Designing a minibinder against a Selenomonas RES domain-containing protein

The target is a RES domain-containing protein from Selenomonas, possibly a single domain of it, and the binder is a 73-residue miniprotein.

Target sequence: MQFYRFECIGSAGYANIRDSMHGILYSSMNHHGDAFARAVDEAVGNAVRFAADVDHPYVSVRLRIMMYSIAATVTAKTKAFNAFTYQRDLKHLTADPIVREMDWRAYVRQKNGTSGIWYMLIGTEYICMDALGQSVTLLARREYTEPIEEKFSIMALAPRFMVKQDGVIFSL

Starting binder: MEKKEKPKRTILELETLPDGSPVRIVKEEPTPRDFKMFELAARALQGDEDALKEFLRMTEPDTGMEDFLRDLQ

Modelled complex:
Amino acid sequence: MQFYRFECIGSAGYANIRDSMHGILYSSMNHHGDAFARAVDEAVGNAVRFAADVDHPYVSVRLRIMMYSIAATVTAKTKAFNAFTYQRDLKHLTADPIVREMDWRAYVRQKNGTSGIWYMLIGTEYICMDALGQSVTLLARREYTEPIEEKFSIMALAPRFMVKQDGVIFSL
Amino acid sequence: MEKKEKPKRTILELETLPDGSPVRIVKEEPTPRDFKMFELAARALQGDEDALKEFLRMTEPDTGMEDFLRDLQ
């Protein structure tokens, strides 16, 4: 097992460590490494976007490289964030008969500025956010025998998003 | 009451890049807790939902911000 912690301030700081982190991910994963690396990028982007300190948004990424699995935990101080809003929105989407059958890429193309959560869902097996959004954990296999299907429905993706509050894990 | 053993840490890199941006990369040694988390993650990815929930409960926000900012002084 290899454990790493990456720490930076804001998007500029992340740009300076991103290639080092991605290099570790690519050496630790097979062809899925690009999708997981993208998921981590999007989680860091959200951490900066919702940071309580807009001038010095501290972000950490903790990588846990285990024998069969990889996890990334992205930590930041957030402001006025509610992870249950995302879970509620995903639940509403799964109830819409037109949207629930829609390919995720078609769905993302119809939305302005909301593609990050979809890249996180596609690049991972599971996502768990703290209710206040101060951390997000991304869990994936290190190796996949098949490519990730380009065509995912919201029904396949929505159950992978979970919220943690007071030690309780909430799933759809 | 006396606190429990702290995890041993190995700092691989601590740097300020040429543009002045503060960054840090730390390689950490696994703790007994981390070995349990490894086993839970393996079962979770095989479809064990209870293992998944326990793994996720064991993940915690990183608390290193104050140390990071202090070390930049």
């Amino acid at each position: 097992m290899q454990f790493y912690r990456f720490e930076c301030i804001g998007s500029a700081g992340y740009a300076n460590i991103r290639d080092s982190m991605h290099g570790i991910l690519y050496s630790s994963m097979n062809h899925h490494g690009d999708a997981f690396a993208r998921a981590v990028d999007e989680a860091v982007g959200n951490a900066v976007r919702f940071a309580a300190d807009v001038d010095h948004p501290y972000v950490s990424v903790r990588l846990r490289i285990m024998m069969y699995s990889i996890a990334a935990t992205v930590t930041a101080k957030t402001k006025a964030f509610n992870a249950f809003t995302y879970q509620r929105d995903l639940k509403h989407l799964t109830a819409d008969p037109i949207v629930r059958e829609m390919d995720w890429r078609a769905y993302v193309r119809q939305k302005n500025g909301t593609s990050g959560i979809w890249y996180m869902l596609i690049g991972t097996e599971y996502i768990c956010m703290d209710a206040l959004g101060q951390s997000v954990t991304l869990l994936a296999r290190r190796e996949y025998t098949e490519p990730i299907e380009e065509k995912f429905s919201i029904m396949a993706l929505a159950p992978r998003f979970m919220v943690k509050q007071d030690g309780v894990i909430f799933s759809l | 009451m006396e606190k429990k053993e702290k995890p041993k840490r190995t700092i691989l890199e601590l740097e300020t890049l040429p543009d002045g941006s503060p960054v840090r990369i730390v390689k950490e040694e696994p703790t007994p807790r981390d070995f349990k988390m490894f086993e839970l993650a393996a079962r979770a990815l095989q479809g064990d939902e209870d293992a998944l929930k326990e793994f996720l409960r064991m993940t915690e926000p990183d608390t290193g911000m104050e140390d990071f900012l202090r070390d930049l002084q």

The site is mostly strands. The binder's second strand pairs with the target strand carrying Phe3, Arg5 and Glu7, while its helices and loops cover hydrophobic target residues such as Met66, Leu139 and Met162 and basic ones such as Arg62, Arg64 and Lys164. All structures and effects on binding are computed estimates, untested by experiment. Each design mutates the running best, initially the starting binder, and is compared with it.

Problem: What does tryptophan in place of Arg57, in the binder's second helix, do?

Solution: It is predicted to be neutral. Arginine lies against target Gly167 and Ile169, while tryptophan keeps only Gly167. The starting binder remains the running best.

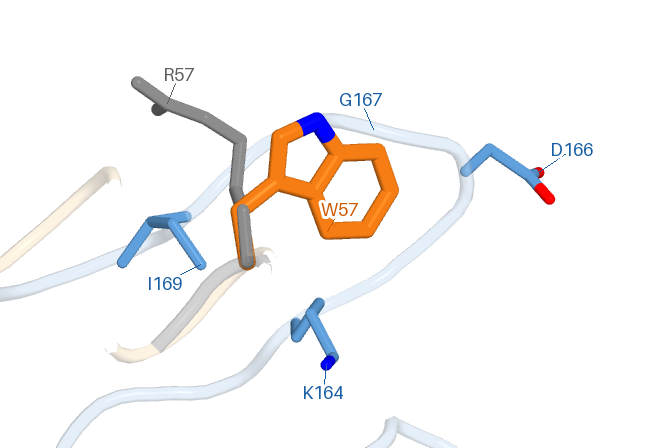
Tryptophan (orange) in place of Arg57 (gray), near target Gly167 and Ile169 (blue). In every panel, a dashed line is a polar contact in that particular model; some don't hold up in repeat predictions, and the text doesn't count them.

Problem: How does the binder fare with valine in place of Leu17, arginine in place of Lys27, and tyrosines in place of Phe55 and Phe68?

Solution: It scores about level, so none is kept. Both strand mutations preserve their contacts, with target Asn16 and Tyr4 respectively. In the helices, binder Tyr55 only grazes target Met66, Ala71 and Leu139, where phenylalanine packed, and binder Tyr68 loses target Cys8.

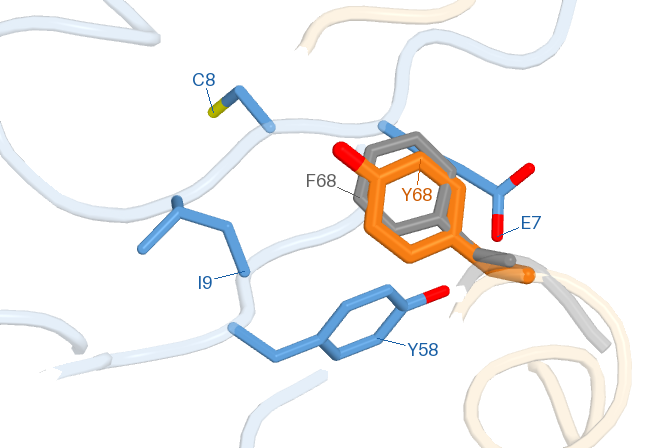
Tyrosine in place of Phe68, with target Glu7, Cys8, Ile9 and Tyr58.

Problem: What follows from glycines in place of Ala41 and Ala44 in the first helix, with tyrosine in place of Leu69 in the third?

Solution: The calculation shows no clear preference, and the running best stands. Neither glycine holds a steady contact, so binder position 41 loses target Met66, while tyrosine settles against target Ile9, which leucine only brushed.

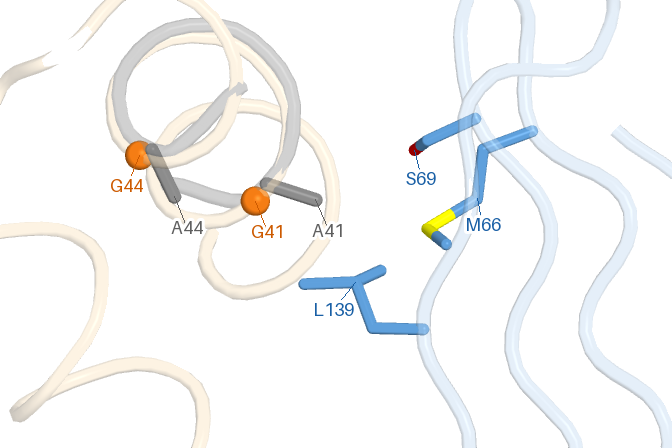
Glycines in place of Ala41 and Ala44, near target Met66, Ser69 and Leu139.

Problem: Consider asparagine in place of Arg24, leucine in place of Ile25, tyrosine in place of Leu52 and histidine in place of Arg57. What happens?

Solution: The set is disfavored by the calculation and dropped. Asparagine reduces a salt bridge with target Glu7 to a hydrogen bond, leucine adds target Tyr4, and histidine loses target Gly167. Tyrosine gains hydrogen bonds to the backbone of target Cys128 and Thr137, but binder Phe55 and Leu56 lose some packing. The lost charge pair or crowding in the second helix may be responsible.

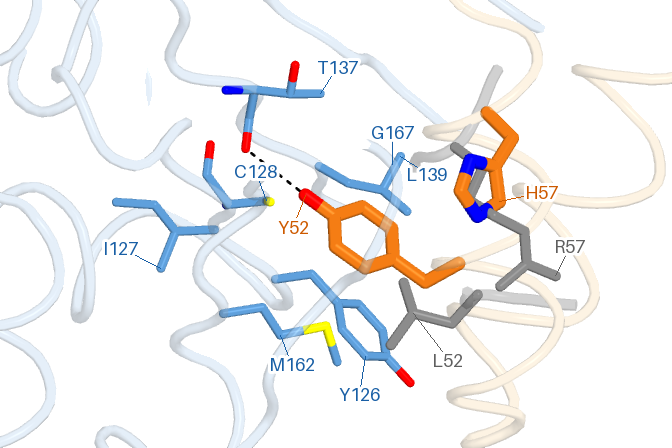
Tyrosine in place of Leu52 and histidine in place of Arg57, with target Tyr126, Cys128, Thr137 and Gly167.

Problem: What is the effect of glutamine in place of Asp62, in a binder loop?

Solution: Predicted affinity hardly moves, and aspartate stays. Glutamine gives up salt bridges with target Arg5 and Arg62 but packs against both. It also removes a negative charge near target Glu7, which may compensate.

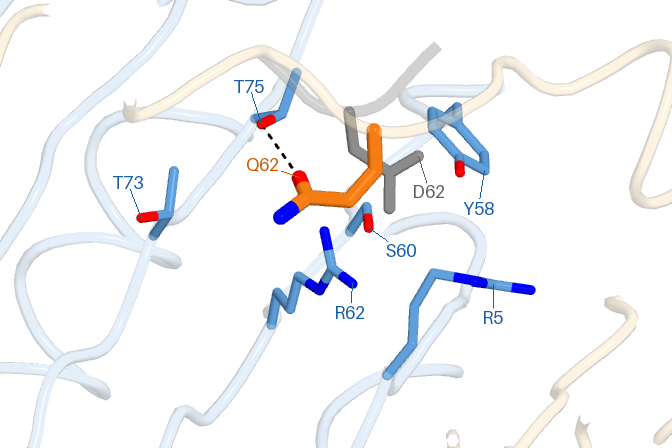
Glutamine in place of Asp62, with target Arg5, Ser60 and Arg62.

Problem: And glutamine in place of Leu56, in the second helix?

Solution: This is predicted to be neutral and is not kept. Glutamine loses target Thr137 but still lies against Cys128, Met162 and Ile169, suggesting that a long polar side chain can cover this hydrophobic patch.

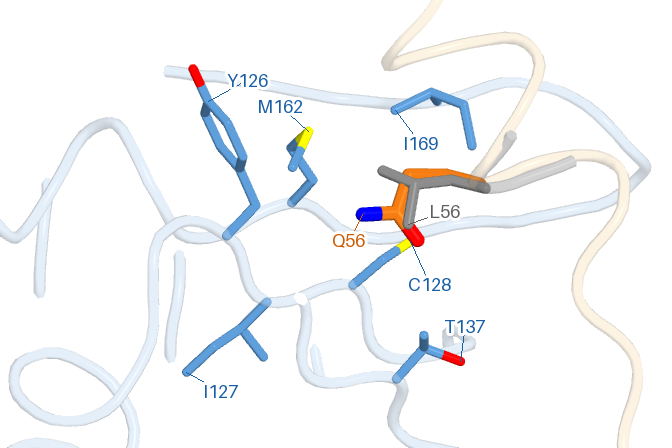
Glutamine in place of Leu56, with target Cys128, Met162 and Ile169.

Problem: What comes of methionine in place of Lys27, leucine in place of Asp34, valine in place of Phe55 and serine in place of Leu56?

Solution: The design scores far below the running best and is discarded. No reliable binding arrangement emerges, so new contacts cannot be read. Shrinking binder Phe55 and Leu56 together could strip the second helix of its hydrophobic footing, but the mutations are not separated.

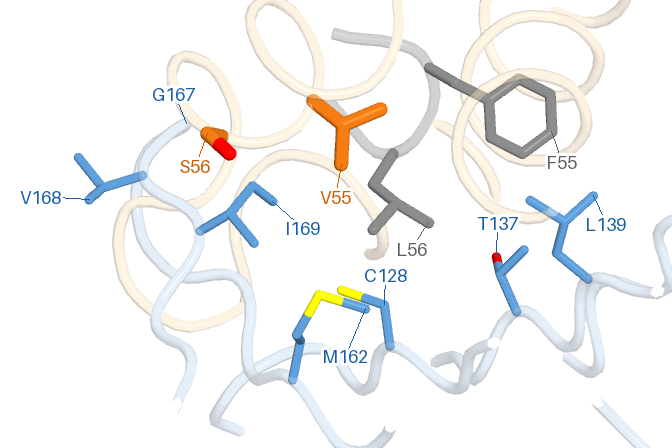
Valine in place of Phe55 and serine in place of Leu56, laid onto the earlier pose near target Cys128, Leu139 and Met162.

Problem: How does aspartate in place of Thr59, in the loop after the second helix, fare?

Solution: It is expected to enhance affinity and becomes the running best. Threonine hydrogen-bonds to target Thr137 and Lys164. Aspartate keeps the Thr137 bond and a backbone bond to Lys164, and adds a salt bridge with target Arg64. A negative charge probably suits these basic surroundings.

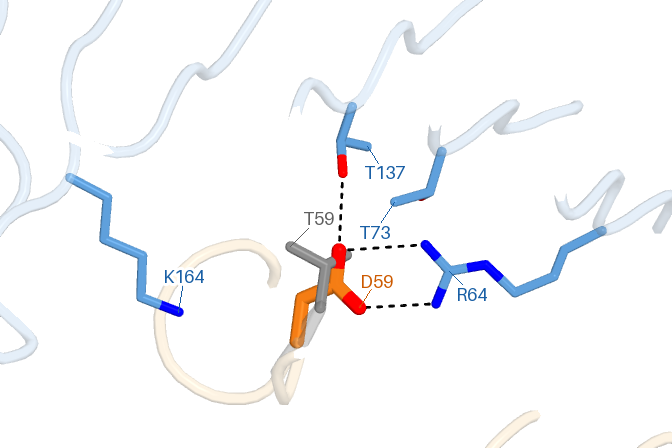
Aspartate in place of Thr59, with target Arg64, Thr137 and Lys164.

Problem: What happens with lysine in place of Leu17, alanine in place of Leu45 and glycine in place of Phe55?

Solution: The predicted effect is strongly negative, and the set is dropped. Lysine still touches target Asn16. However, binder Leu45, in the first helix, had nestled among target Ser69, Glu125, Tyr126, Leu139, Ala140 and Arg141, and Phe55 had met Leu139. Neither small replacement holds a steady contact, so lost packing is a likely cause.

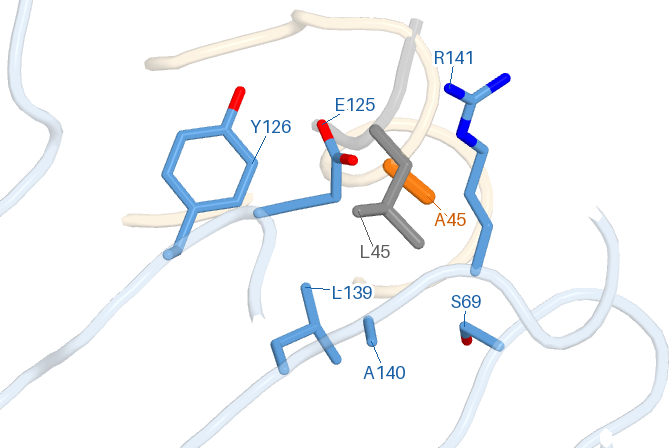
Alanine in place of Leu45, with target Tyr126, Leu139 and Arg141.

Problem: What about alanine in place of Pro22, leucine in place of Val26 and tyrosine in place of Phe35?

Solution: The trio is favored by the calculation and carried forward. Proline packed against target Ile9, whereas alanine, which has the amide hydrogen proline lacks, pairs with its backbone. Leucine adds packing on target Arg5, and tyrosine keeps target Met1 and Met66. Extended strand pairing is a plausible reason, though no mutation is tested alone.

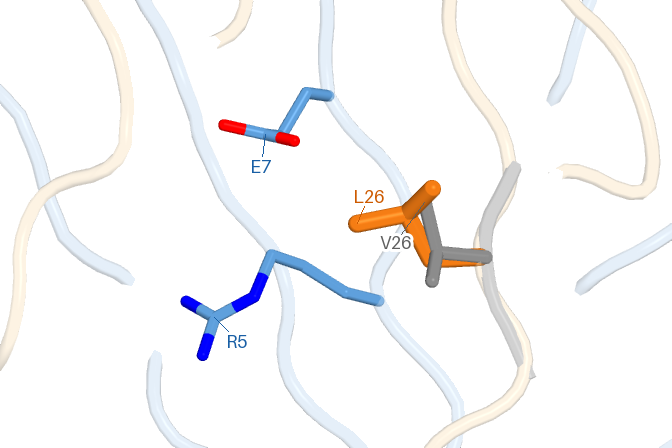
Leucine in place of Val26, with target Arg5 and Glu7.

Problem: What does lysine in place of Met65, in the third helix, change?

Solution: The predicted effect is negligible, and methionine stays. Lysine retains target Tyr58 but loses target Lys77, perhaps through repulsion between like charges.

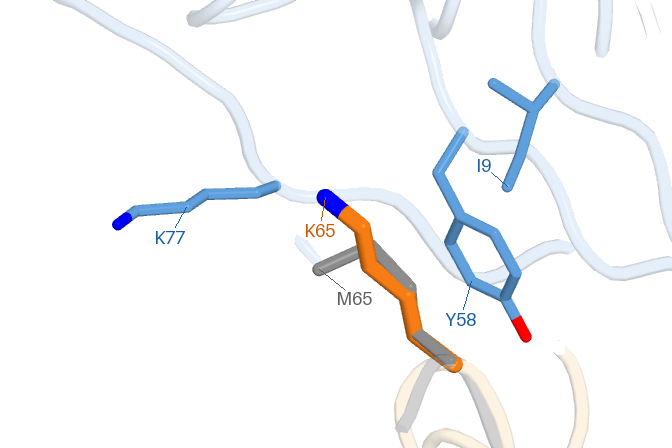
Lysine in place of Met65, with target Tyr58 and Lys77.

Problem: How do tyrosine in place of Arg24, leucine in place of Tyr35 and glutamate in place of Arg57 work together?

Solution: They are predicted to be highly deleterious and are rejected. The complex cannot be modeled with confidence. Tyrosine cannot form arginine's salt bridge with target Glu7, which may matter, but the other mutations alter residues touching target Met1, Met66 and Lys164 and could share the blame.

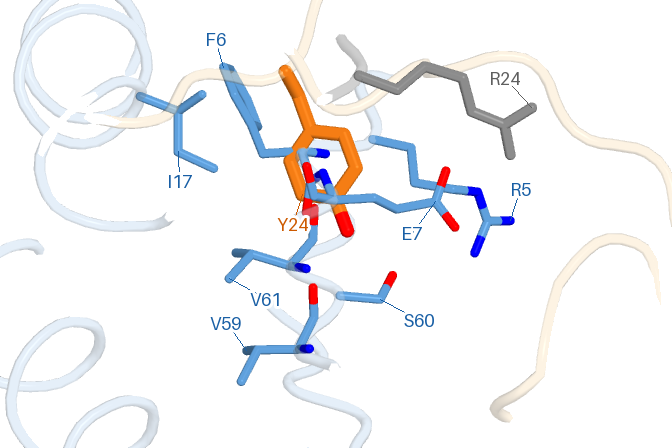
Tyrosine in place of Arg24, laid onto the earlier pose near target Arg5 and Glu7.

Problem: What results from leucine in place of Ile25, tyrosine in place of Leu45 and phenylalanine in place of Leu56?

Solution: The design scores about the same and is not adopted. Leucine trades target Ile17 for Tyr4. Tyrosine loses target Leu139 but hydrogen-bonds to the backbone of Ala140 and Arg141, while phenylalanine adds target Tyr126, Thr137 and Leu139. The extra contacts bring no predicted gain.

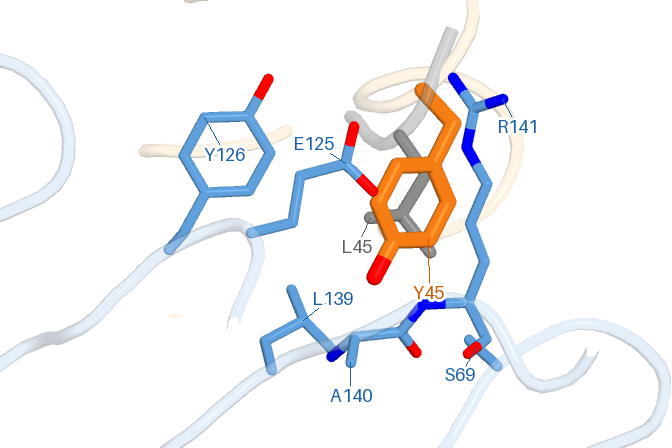
Tyrosine in place of Leu45, with target Tyr126, Ala140 and Arg141.

Problem: Now take serine in place of Leu17, valines in place of Glu28 and Pro30, and tryptophan in place of Leu45. What happens?

Solution: The combination is expected to reduce affinity sharply, so the running best stands. Serine lets go of target Asn16, binder Val28 lacks the salt bridges to target Arg5 and Arg62, and Val30 shifts from target Phe3 to Met1. Tryptophan keeps leucine's packing partners but loses the backbone bond to target Arg141. The contacts do not single out a cause.

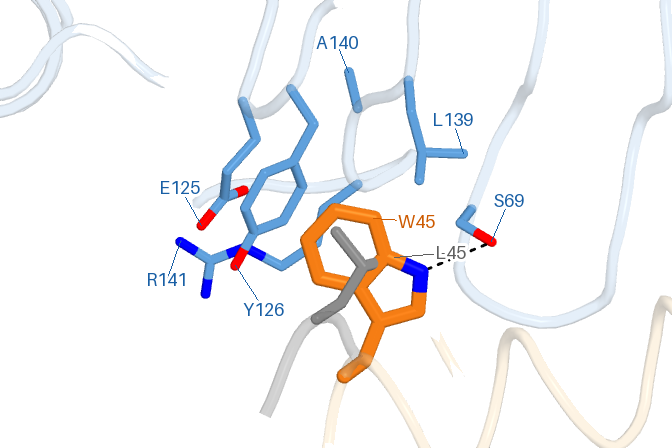
Tryptophan in place of Leu45, with target Ser69, Tyr126 and Arg141.

Problem: What does tyrosine in place of Ala41 bring to the first helix?

Solution: It is predicted to be neutral, and alanine stays. Beyond alanine's contact with target Leu139, tyrosine reaches Met66 and Ser69 and hydrogen-bonds to the backbone of Ile70 and Ala140. Binder Leu45 loses target Leu139 and Ala140, so the two may compete for space.

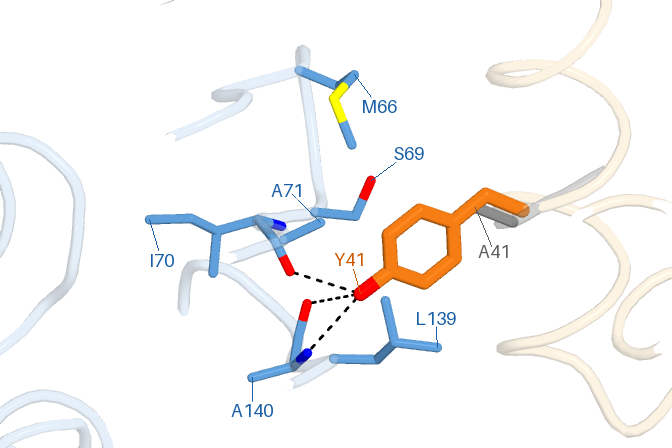
Tyrosine in place of Ala41, with target Met66, Ile70, Leu139 and Ala140.

Problem: What follows from isoleucine in place of Leu26, alanine in place of Glu28, tyrosine in place of Phe38 and leucine in place of Phe55?

Solution: The design scores below the running best and is dropped. Isoleucine keeps target Arg5, while alanine loses the salt bridges to target Arg5 and Arg62. Tyrosine trades target Arg64 and Ala71 for Met1 and Met67, and leucine scarcely reaches target Leu139. Looser helix packing may contribute.

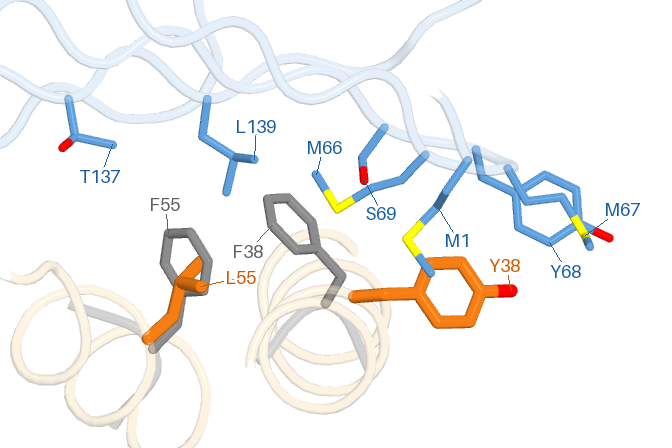
Tyrosine in place of Phe38 and leucine in place of Phe55, with target Met1, Met66, Met67 and Leu139.

Problem: How does the binder fare with valine in place of Glu28, aspartate in place of Phe38, methionine in place of Lys53 and aspartate in place of Thr63?

Solution: The predicted effect is positive, making this the running best. Binder Asp38 gives up target Arg64 and Ala71 but hydrogen-bonds to the Met67 backbone. Methionine packs against target Ile169, which lysine only skimmed, and binder Asp63, in a loop, gains a salt bridge with target Lys77. Credit cannot be divided. Valine keeps the strand pairing with target Phe3 without glutamate's salt bridges, so their loss alone is unlikely to explain the earlier declines.

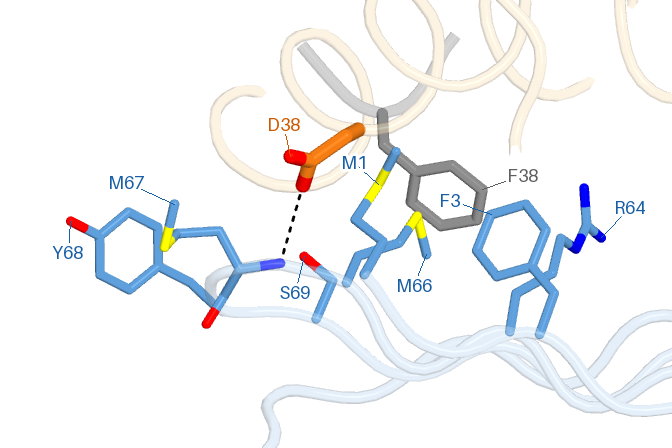
Aspartate in place of Phe38, with target Met1, Met66 and Met67.

Problem: What does isoleucine in place of Leu69 do in the third helix?

Solution: The calculation is indifferent, and leucine stays. Isoleucine makes only glancing contact with target Ile9, where leucine now packs, suggesting that this contact matters little.

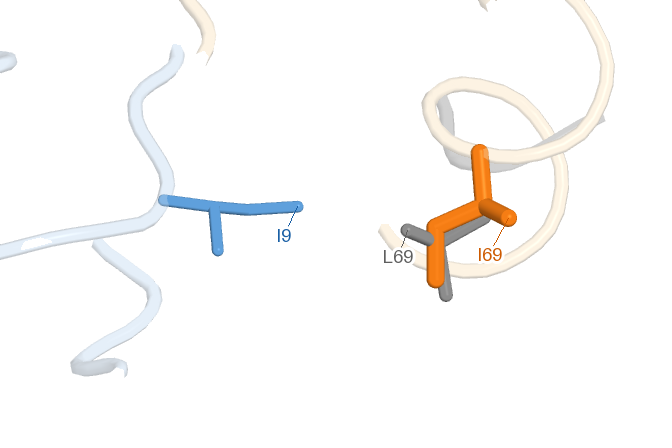
Isoleucine in place of Leu69, with target Ile9.

The best design overall carries Ala22, Leu26, Val28, Tyr35, Asp38, Met53, Asp59 and Asp63. It scores far above the starting binder, with a confidently predicted interface.

Final binder: MEKKEKPKRTILELETLPDGSAVRILKVEPTPRDYKMDELAARALQGDEDALMEFLRMDEPDDGMEDFLRDLQ

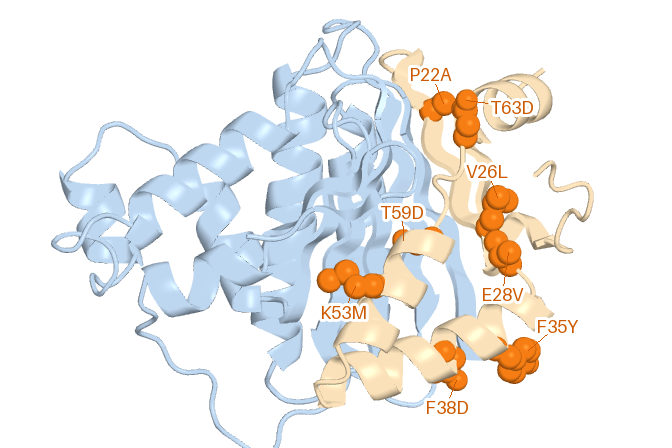
The final complex, with the target pale blue, the binder pale orange and the mutated side chains as orange spheres.

Against this target, the predictions favor a strand at binder positions 22 to 28 that pairs with the target backbone from Ile9 to Phe3, with alanine rather than proline at its start and Arg24 facing target Glu7. They favor acidic loop residues beside the target's basic side chains: binder Asp59 near target Arg64, the only gain traced to a single mutation, and possibly binder Asp63 near target Lys77.

In the helices, the predictions favor substantial side chains at binder positions 45, 55 and 56, over the target surface around Tyr126, Leu139 and Met162. Leucine, phenylalanine and leucine serve, and tyrosine at 45 or 55 and glutamine or phenylalanine at 56 are tolerated. They argue against shrinking these residues or replacing binder Arg24, although that evidence comes from combined mutations. Added bulk at binder position 41 or 57 offers no predicted benefit.